# Mutating a minibinder against a DUF3892 protein

The target is a DUF3892 domain-containing protein from Maricaulaceae.

Target sequence: MAIKRRVRCTSKDSDGDITHIGNSGAAWSPKTVASAVREIDSGDYVYYVDECGHETLIETVHPDRGKAYLRTVADGYTSNNLDNLPDC

Starting minibinder: NNNNLDPFEDTSDRELTQLARVILKRLIKLNAKGALRGDPRLMRHFRYIKRMVARVSAGKSMSSSERRRLKIAARAAIRFFVANKIVIDEDDQ

All structures and binding effects here come from computation, not measurement.

## Arg75→His and Val87→Ala

The starting binder is our working design, and it stays so until a variant improves on it. Its Arg75, on helix 4, forms a salt bridge with target Asp44, and its loop residue Val87 packs against target Lys4.

This variant probably binds the target far worse. No reliable pose emerges, but a short, mostly neutral histidine is a poor partner for aspartate, and alanine offers less packing surface. Either could be responsible.

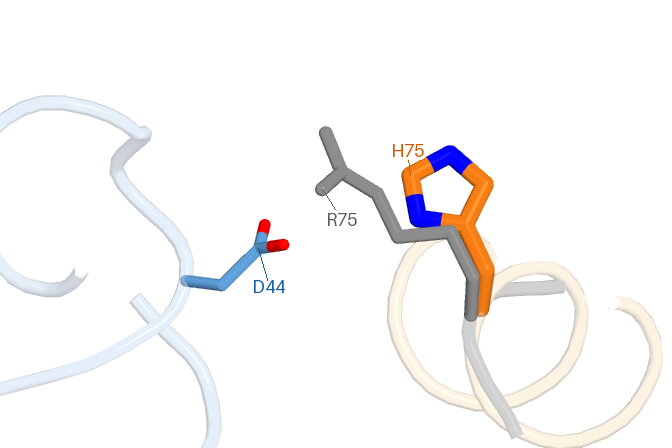
Arg75→His overlaid on the earlier pose near target Asp44, with the old side chain gray, the new one orange and target residues blue. Throughout, dashed lines are the polar contacts of just the one model drawn; a bond that most other predictions lack is treated as absent in the text.

## Pro7→Ile and Ile86→Leu

Binder Pro7, in helix 1, rests on target Ser42, while Ile86 in the tail only grazes target Met1 and Ala2.

The pair probably impairs binding. Ile7 moves onto target Tyr45, Leu86 remains peripheral, and the contacts of binder Asp91 rearrange. None of this clearly explains the loss.

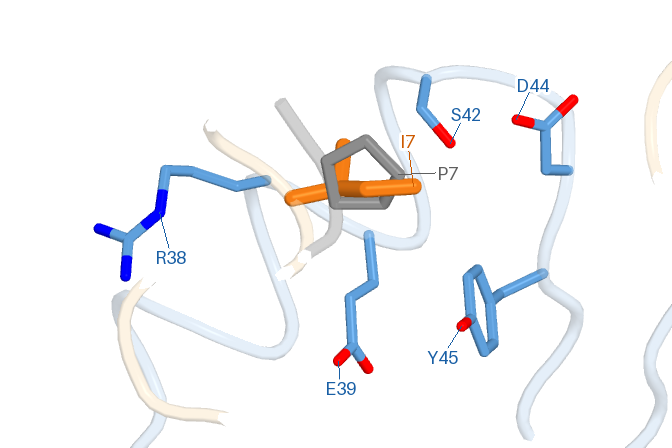
Pro7→Ile with target Arg38, Glu39, Ser42, Asp44 and Tyr45.

## Glu9→Arg and Glu15→Tyr

Binder Glu9 brushes target Arg38. Glu15, on helix 2, pairs with target Arg5 and Lys31 and packs on Trp28, although it lies near Glu39.

This binder should bind far less avidly than the working design. The pose shifts: Arg9 pairs with target Asp44, Tyr15 hydrogen-bonds to target Arg5 and Tyr45, and binder Asp10 loses target Arg38. Neutral hydrogen bonds may be poor compensation for Glu15's salt bridges.

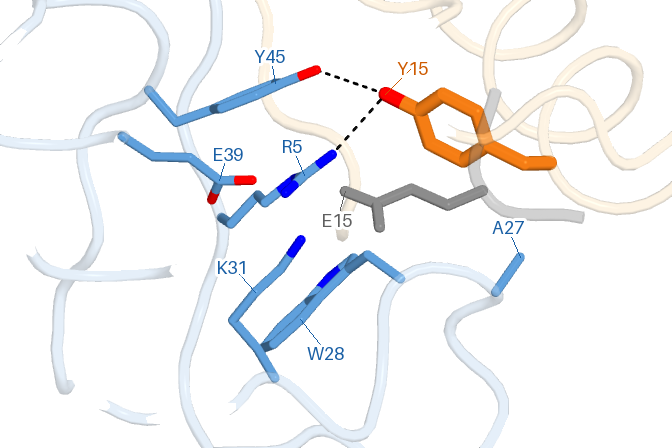
Glu15→Tyr with target Arg5, Ala27, Trp28, Lys31, Glu39 and Tyr45.

## Lys33→Glu and Asp92→Asn

Neither binder residue, Lys33 on helix 2 or Asp92 in the tail, touches the target consistently.

When both mutations are introduced, predicted binding improves, and this becomes the working design. The new side chains make no lasting contact either, and binder Glu90 and Asp91 lose contacts with target Ile3 and Asn23, respectively. The contacts leave the gain unexplained.

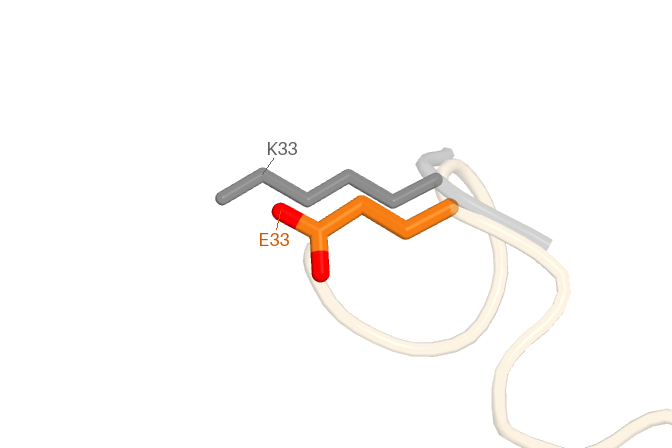
Lys33→Glu, with no target residue close enough to draw.

## Asn4→Thr and Glu90→Leu

Binder Asn4 has no regular partner. Glu90 makes a backbone hydrogen bond with target Lys4, and both packs and forms a salt bridge with target Arg5.

If these mutations are made, binding is likely to be much poorer. Thr4 only skims target Arg38. Leu90 keeps the backbone bond and packs on target Ile3 and Arg5, but cannot pair with a positive charge, which I suspect is the cost.

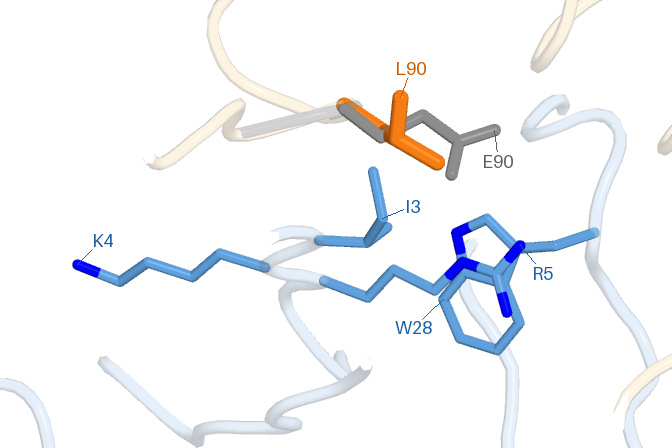
Glu90→Leu with target Ile3, Lys4, Arg5 and Trp28.

## Ile78→Trp and Asp89→Glu

Binder Ile78, on helix 4, packs against target Ile3 and Asp44. Asp89 lies against target Lys4 and Tyr48, hydrogen-bonding to the tyrosine, with target Glu55 nearby.

The variant probably binds far worse. Glu89 preserves the aspartate's contacts, but Trp78 keeps only Ile3. Binder Asp10 loses target Ser35 and Arg38, and binder Glu15 its bridge to target Arg5. The bulky indole may disturb how the helices sit.

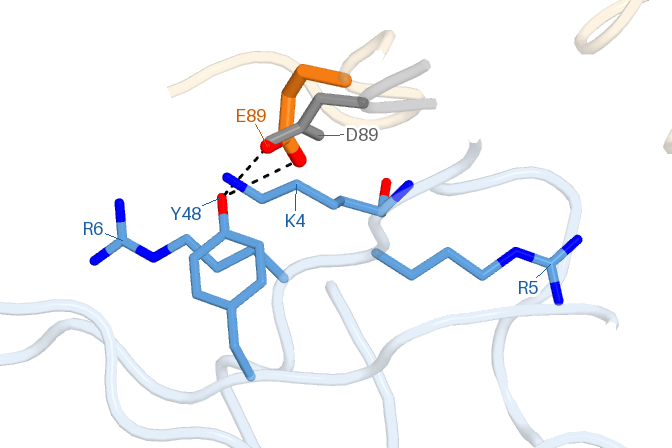
Asp89→Glu with target Lys4, Arg5, Arg6 and Tyr48.

## Asp6→Pro and Val87→Thr

Binder Asp6, in helix 1, makes no stable contact; Val87 leans on target Lys4.

These mutations probably impair binding severely. Thr87 still packs on Lys4 and Pro6 has no partner, but binder Phe8 settles onto target Asp44 and Tyr45, while binder Arg14 loses the backbone of target Gly25 and Ala26. Proline may reshape helix 1, though a more polar residue at 87 could also matter.

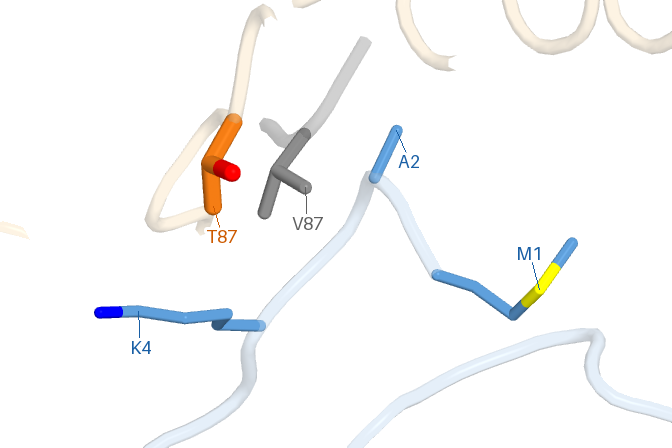
Val87→Thr with target Met1, Ala2 and Lys4.

## Asn4→Trp and Ile88→Tyr

Binder Asn4 is free of the target, whereas Ile88 hydrogen-bonds, backbone to backbone, with target Ala2 and Lys4.

This binder should bind much less avidly than the working design, and its position on the target is uncertain. Tyrosine has the same backbone groups, so any harm at 88 would presumably come from bulk or from losing isoleucine's preference for an extended chain.

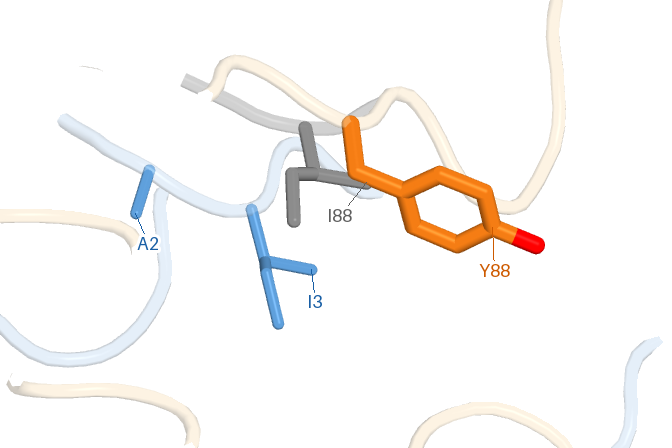
Ile88→Tyr with target Ala2 and Ile3.

## Pro7→Val and Arg75→Lys

Binder Pro7 touches target Ser42, and Arg75 both packs and pairs with target Asp44.

With these mutations introduced, predicted binding improves, and the variant becomes the working design. Val7 packs on target Glu39, and Lys75 keeps the Asp44 salt bridge. Valine may fit against the target's helix better than proline, but neither mutation can be credited alone.

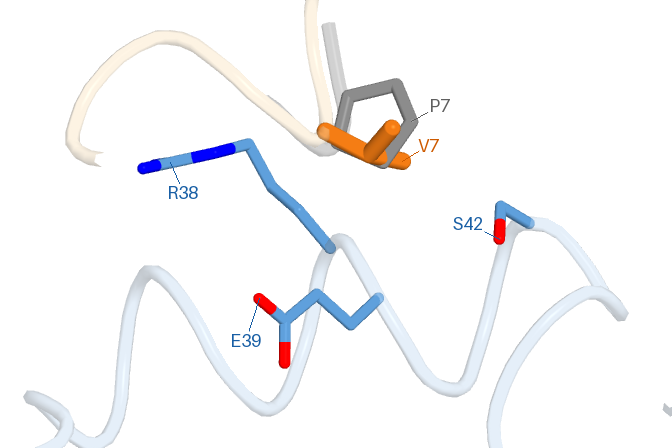
Pro7→Val with target Arg38, Glu39 and Ser42.

## Asp10→Asn and Glu90→Val

Binder Asp10 hydrogen-bonds to target Ser35 and pairs with Arg38. Binder Glu90 holds the backbone of target Lys4 and the charge of Arg5.

If both are replaced, binding is likely to be far poorer. The complex cannot be modelled with confidence, plausibly because each mutation removes a carboxylate facing a target arginine.

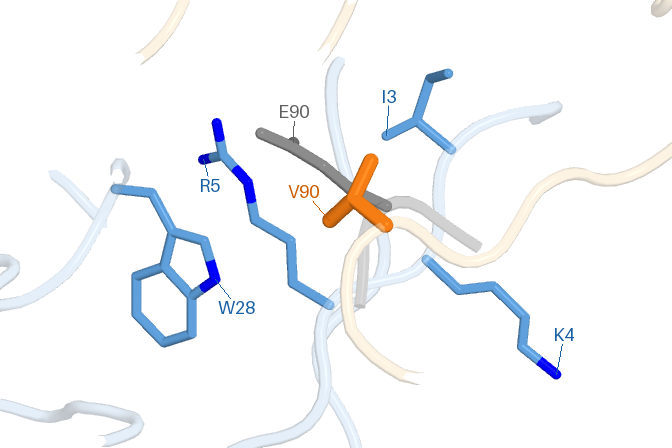
Glu90→Val with target Ile3, Lys4, Arg5 and Trp28.

## Gln18→Trp and Ile88→Ser

Binder Gln18, on helix 2, packs against target Ala27; Ile88 pairs with the backbone of target Ala2 and Lys4.

This variant binds far worse, probably, and has no dependable pose. Serine, like tyrosine, lacks the β-branching that may keep the tail extended, but tryptophan could equally crowd Ala27.

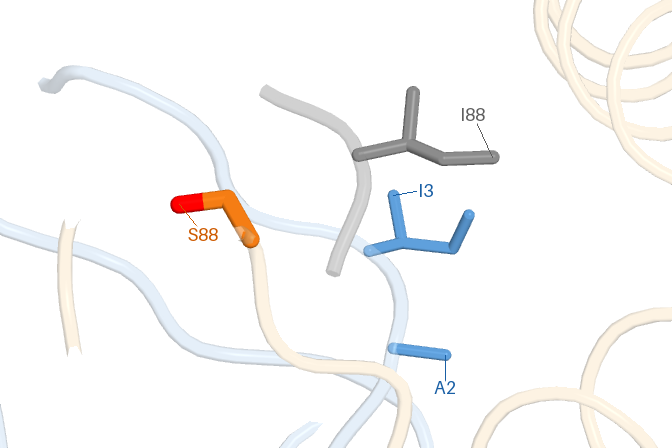
Ile88→Ser overlaid on the earlier pose, with target Ala2 and Ile3.

## Phe81→Tyr and Ile86→Thr

Binder Phe81, on helix 4, packs on target Ala2, and Ile86 sits at the fringe of target Met1 and Ala2.

The pair probably weakens binding greatly, with no convincing arrangement of the complex. Both mutations add a hydroxyl to a nonpolar spot, which may unsettle packing at the target's N-terminus or within the binder.

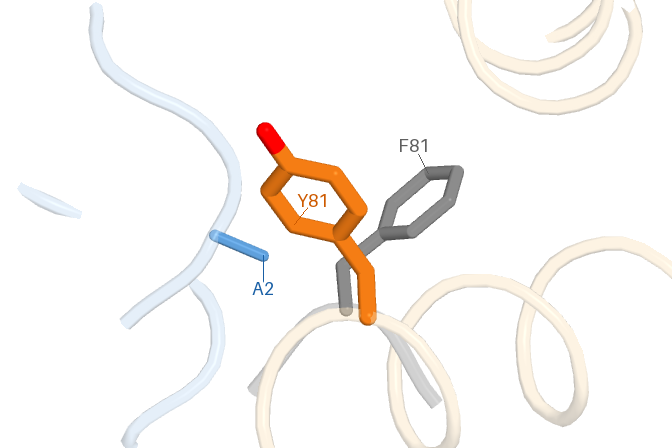
Phe81→Tyr overlaid on the earlier pose, with target Ala2.

## Lys75→Arg and Asp89→Ile

Binder Lys75 pairs with target Asp44, while Asp89 contacts target Lys4 and hydrogen-bonds to Tyr48.

This binder should bind far less avidly than the working design, and its pose is unresolved. Arginine at 75 paired with Asp44 in earlier designs, so suspicion falls on Ile89, whose side chain cannot hydrogen-bond.

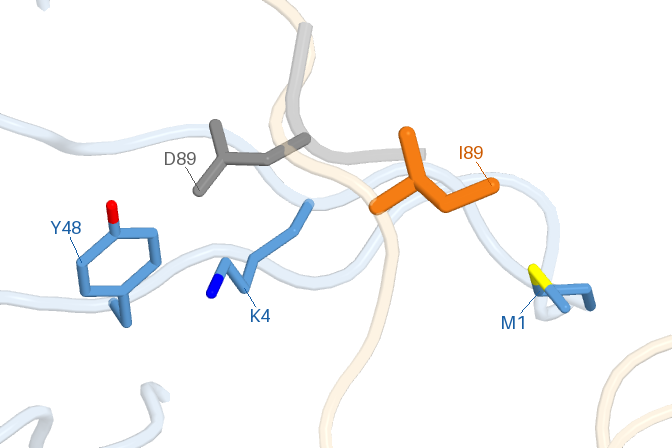
Asp89→Ile with target Met1, Lys4 and Tyr48.

## Glu9→Lys and Arg26→Glu

Binder Glu9, in helix 1, and Arg26, in helix 2, have no persistent target partners here.

When both charges are reversed, predicted binding is essentially unchanged, and the working design stays. Lys9 packs on target Arg38 despite their like charges, and Glu26 stays clear. Binder Val7 adds target Ser42 and Tyr45, so gains and penalties may cancel.

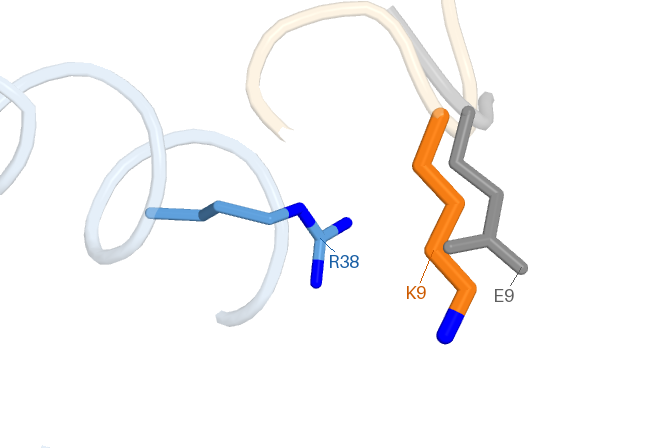
Glu9→Lys with target Arg38.

## Phe8→Val and Asp89→Asn

Binder Phe8 lightly touches target Tyr45. Asp89 packs on target Lys4 and Tyr48 and hydrogen-bonds to the latter, near the like-charged Glu55.

If these mutations are made, binding is likely to be much poorer. Asn89 keeps the hydrogen bond and Lys4 contact but no longer packs on Tyr48. Val8 has no steady partner, and binder Asp10 loses target Ser35. The negative charge at 89 may help near Lys4 more than it hurts near Glu55.

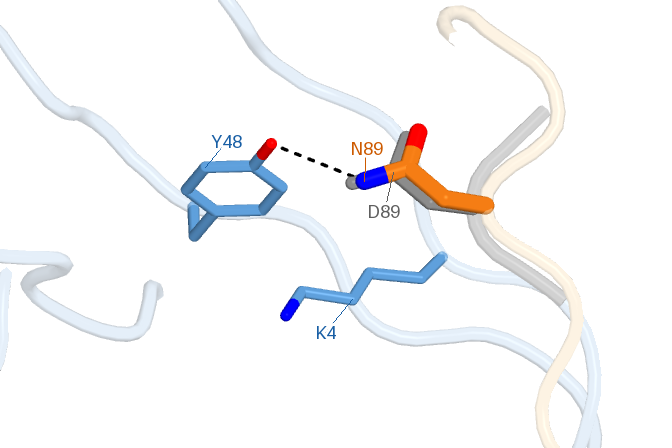
Asp89→Asn with target Lys4 and Tyr48.

## Val7→Lys and Val82→His

Binder Val7 packs on target Glu39, and Val82, on helix 4, covers target Met1 and Ala2.

The variant probably binds far worse. Lys7 reaches target Ser42 and Asp44, but His82 hardly meets its former partners. Binder Ile78 and Arg79 lose target Asp44, and binder Phe81 loses target Ala2, suggesting that helix 4 is no longer well seated.

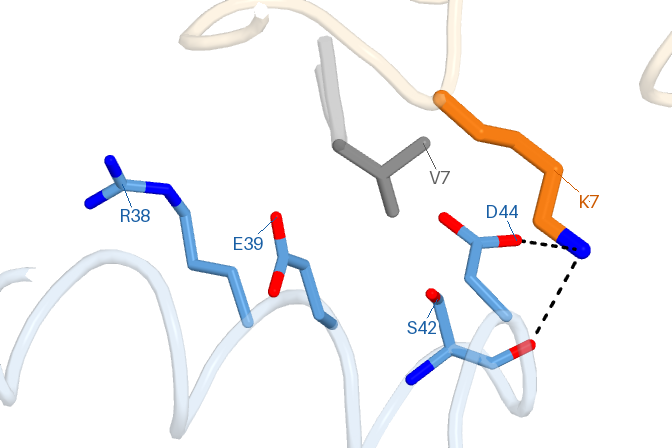
Val7→Lys with target Arg38, Glu39, Ser42 and Asp44.

## Phe8→Leu and Asp91→Ser

Binder Phe8 brushes target Tyr45. Asp91 hydrogen-bonds to the backbone of target Arg6, and both packs and hydrogen-bonds with target Trp28.

These mutations probably impair binding. Leu8 stays marginal, and Ser91 holds Arg6 but gives up Trp28, perhaps being too short to serve both. The bonds from binder Asp10 to target Ser35 and binder Lys75 to target Asp44 also go.

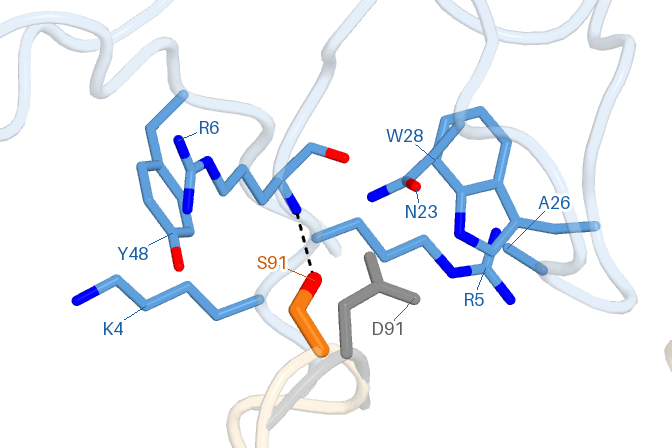
Asp91→Ser with nearby target residues, including Arg6, Asn23 and Trp28.

## Ile78→Lys and Asp91→Leu

Binder Ile78 rests on target Ile3 and Asp44, while Asp91 links target Arg6 and Trp28.

This binder should bind much less avidly than the working design. Lys78 keeps the packing and bonds to the Asp44 backbone, but binder Arg79 loses its bridge to that residue. Leu91 only skims target Arg6 and Asn23, and its lost hydrogen bonds are a likely part of the cost.

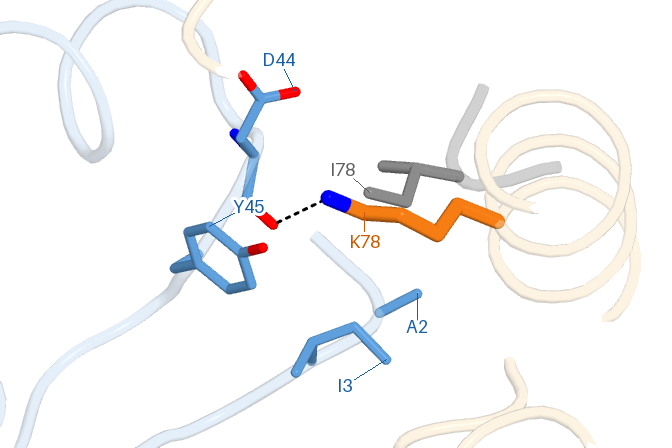
Ile78→Lys with target Ala2, Ile3, Asp44 and Tyr45.

## The resulting design

The best design carries Pro7→Val, Lys33→Glu, Arg75→Lys and Asp92→Asn. It is predicted to bind far better than the start, with a confidently modelled interface.

Final sequence: NNNNLDVFEDTSDRELTQLARVILKRLIKLNAEGALRGDPRLMRHFRYIKRMVARVSAGKSMSSSERRRLKIAAKAAIRFFVANKIVIDEDNQ

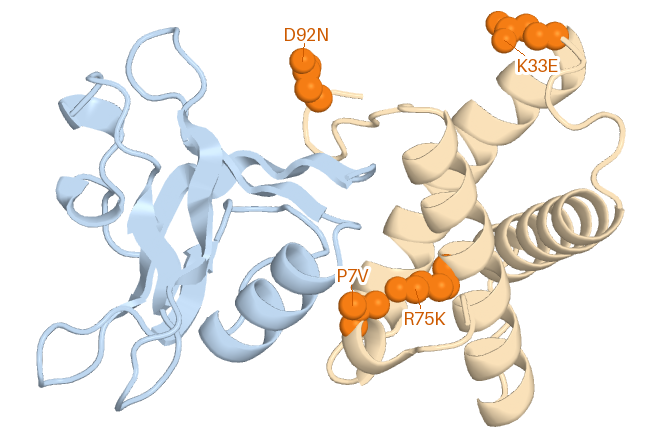
The final complex, with the target pale blue, the binder pale orange and side chains that differ from the start as orange spheres.

## What this target wants

Because mutations came in pairs, preferences at single positions are inferences. The predictions favor an extended, acidic binder tail along the target's N-terminal strand: Val87 against Lys4, Ile88 pairing with the backbone, Asp89 at Tyr48, Glu90 at Arg5, and Asp91 at Arg6 and Trp28.

They also favor complementary charges elsewhere, with binder Asp10 facing target Arg38, Glu15 facing Arg5 and Lys31, and Lys75 and Arg79 facing Asp44. Binder Arg14 supplies hydrogen bonds to the backbone of target Gly25 and Ala26. Nonpolar Leu19, Ile78, Phe81 and Val82 on the binder cover target Met1 to Ile3, and compact Val7 suits the target's helix.

The predictions argue against neutralizing the interface carboxylates or putting bulkier or more polar side chains into that nonpolar patch. Binder positions 9 and 26 appear more tolerant, and the gain with Glu33 and Asn92 suggests that residues outside the interface deserve attention too.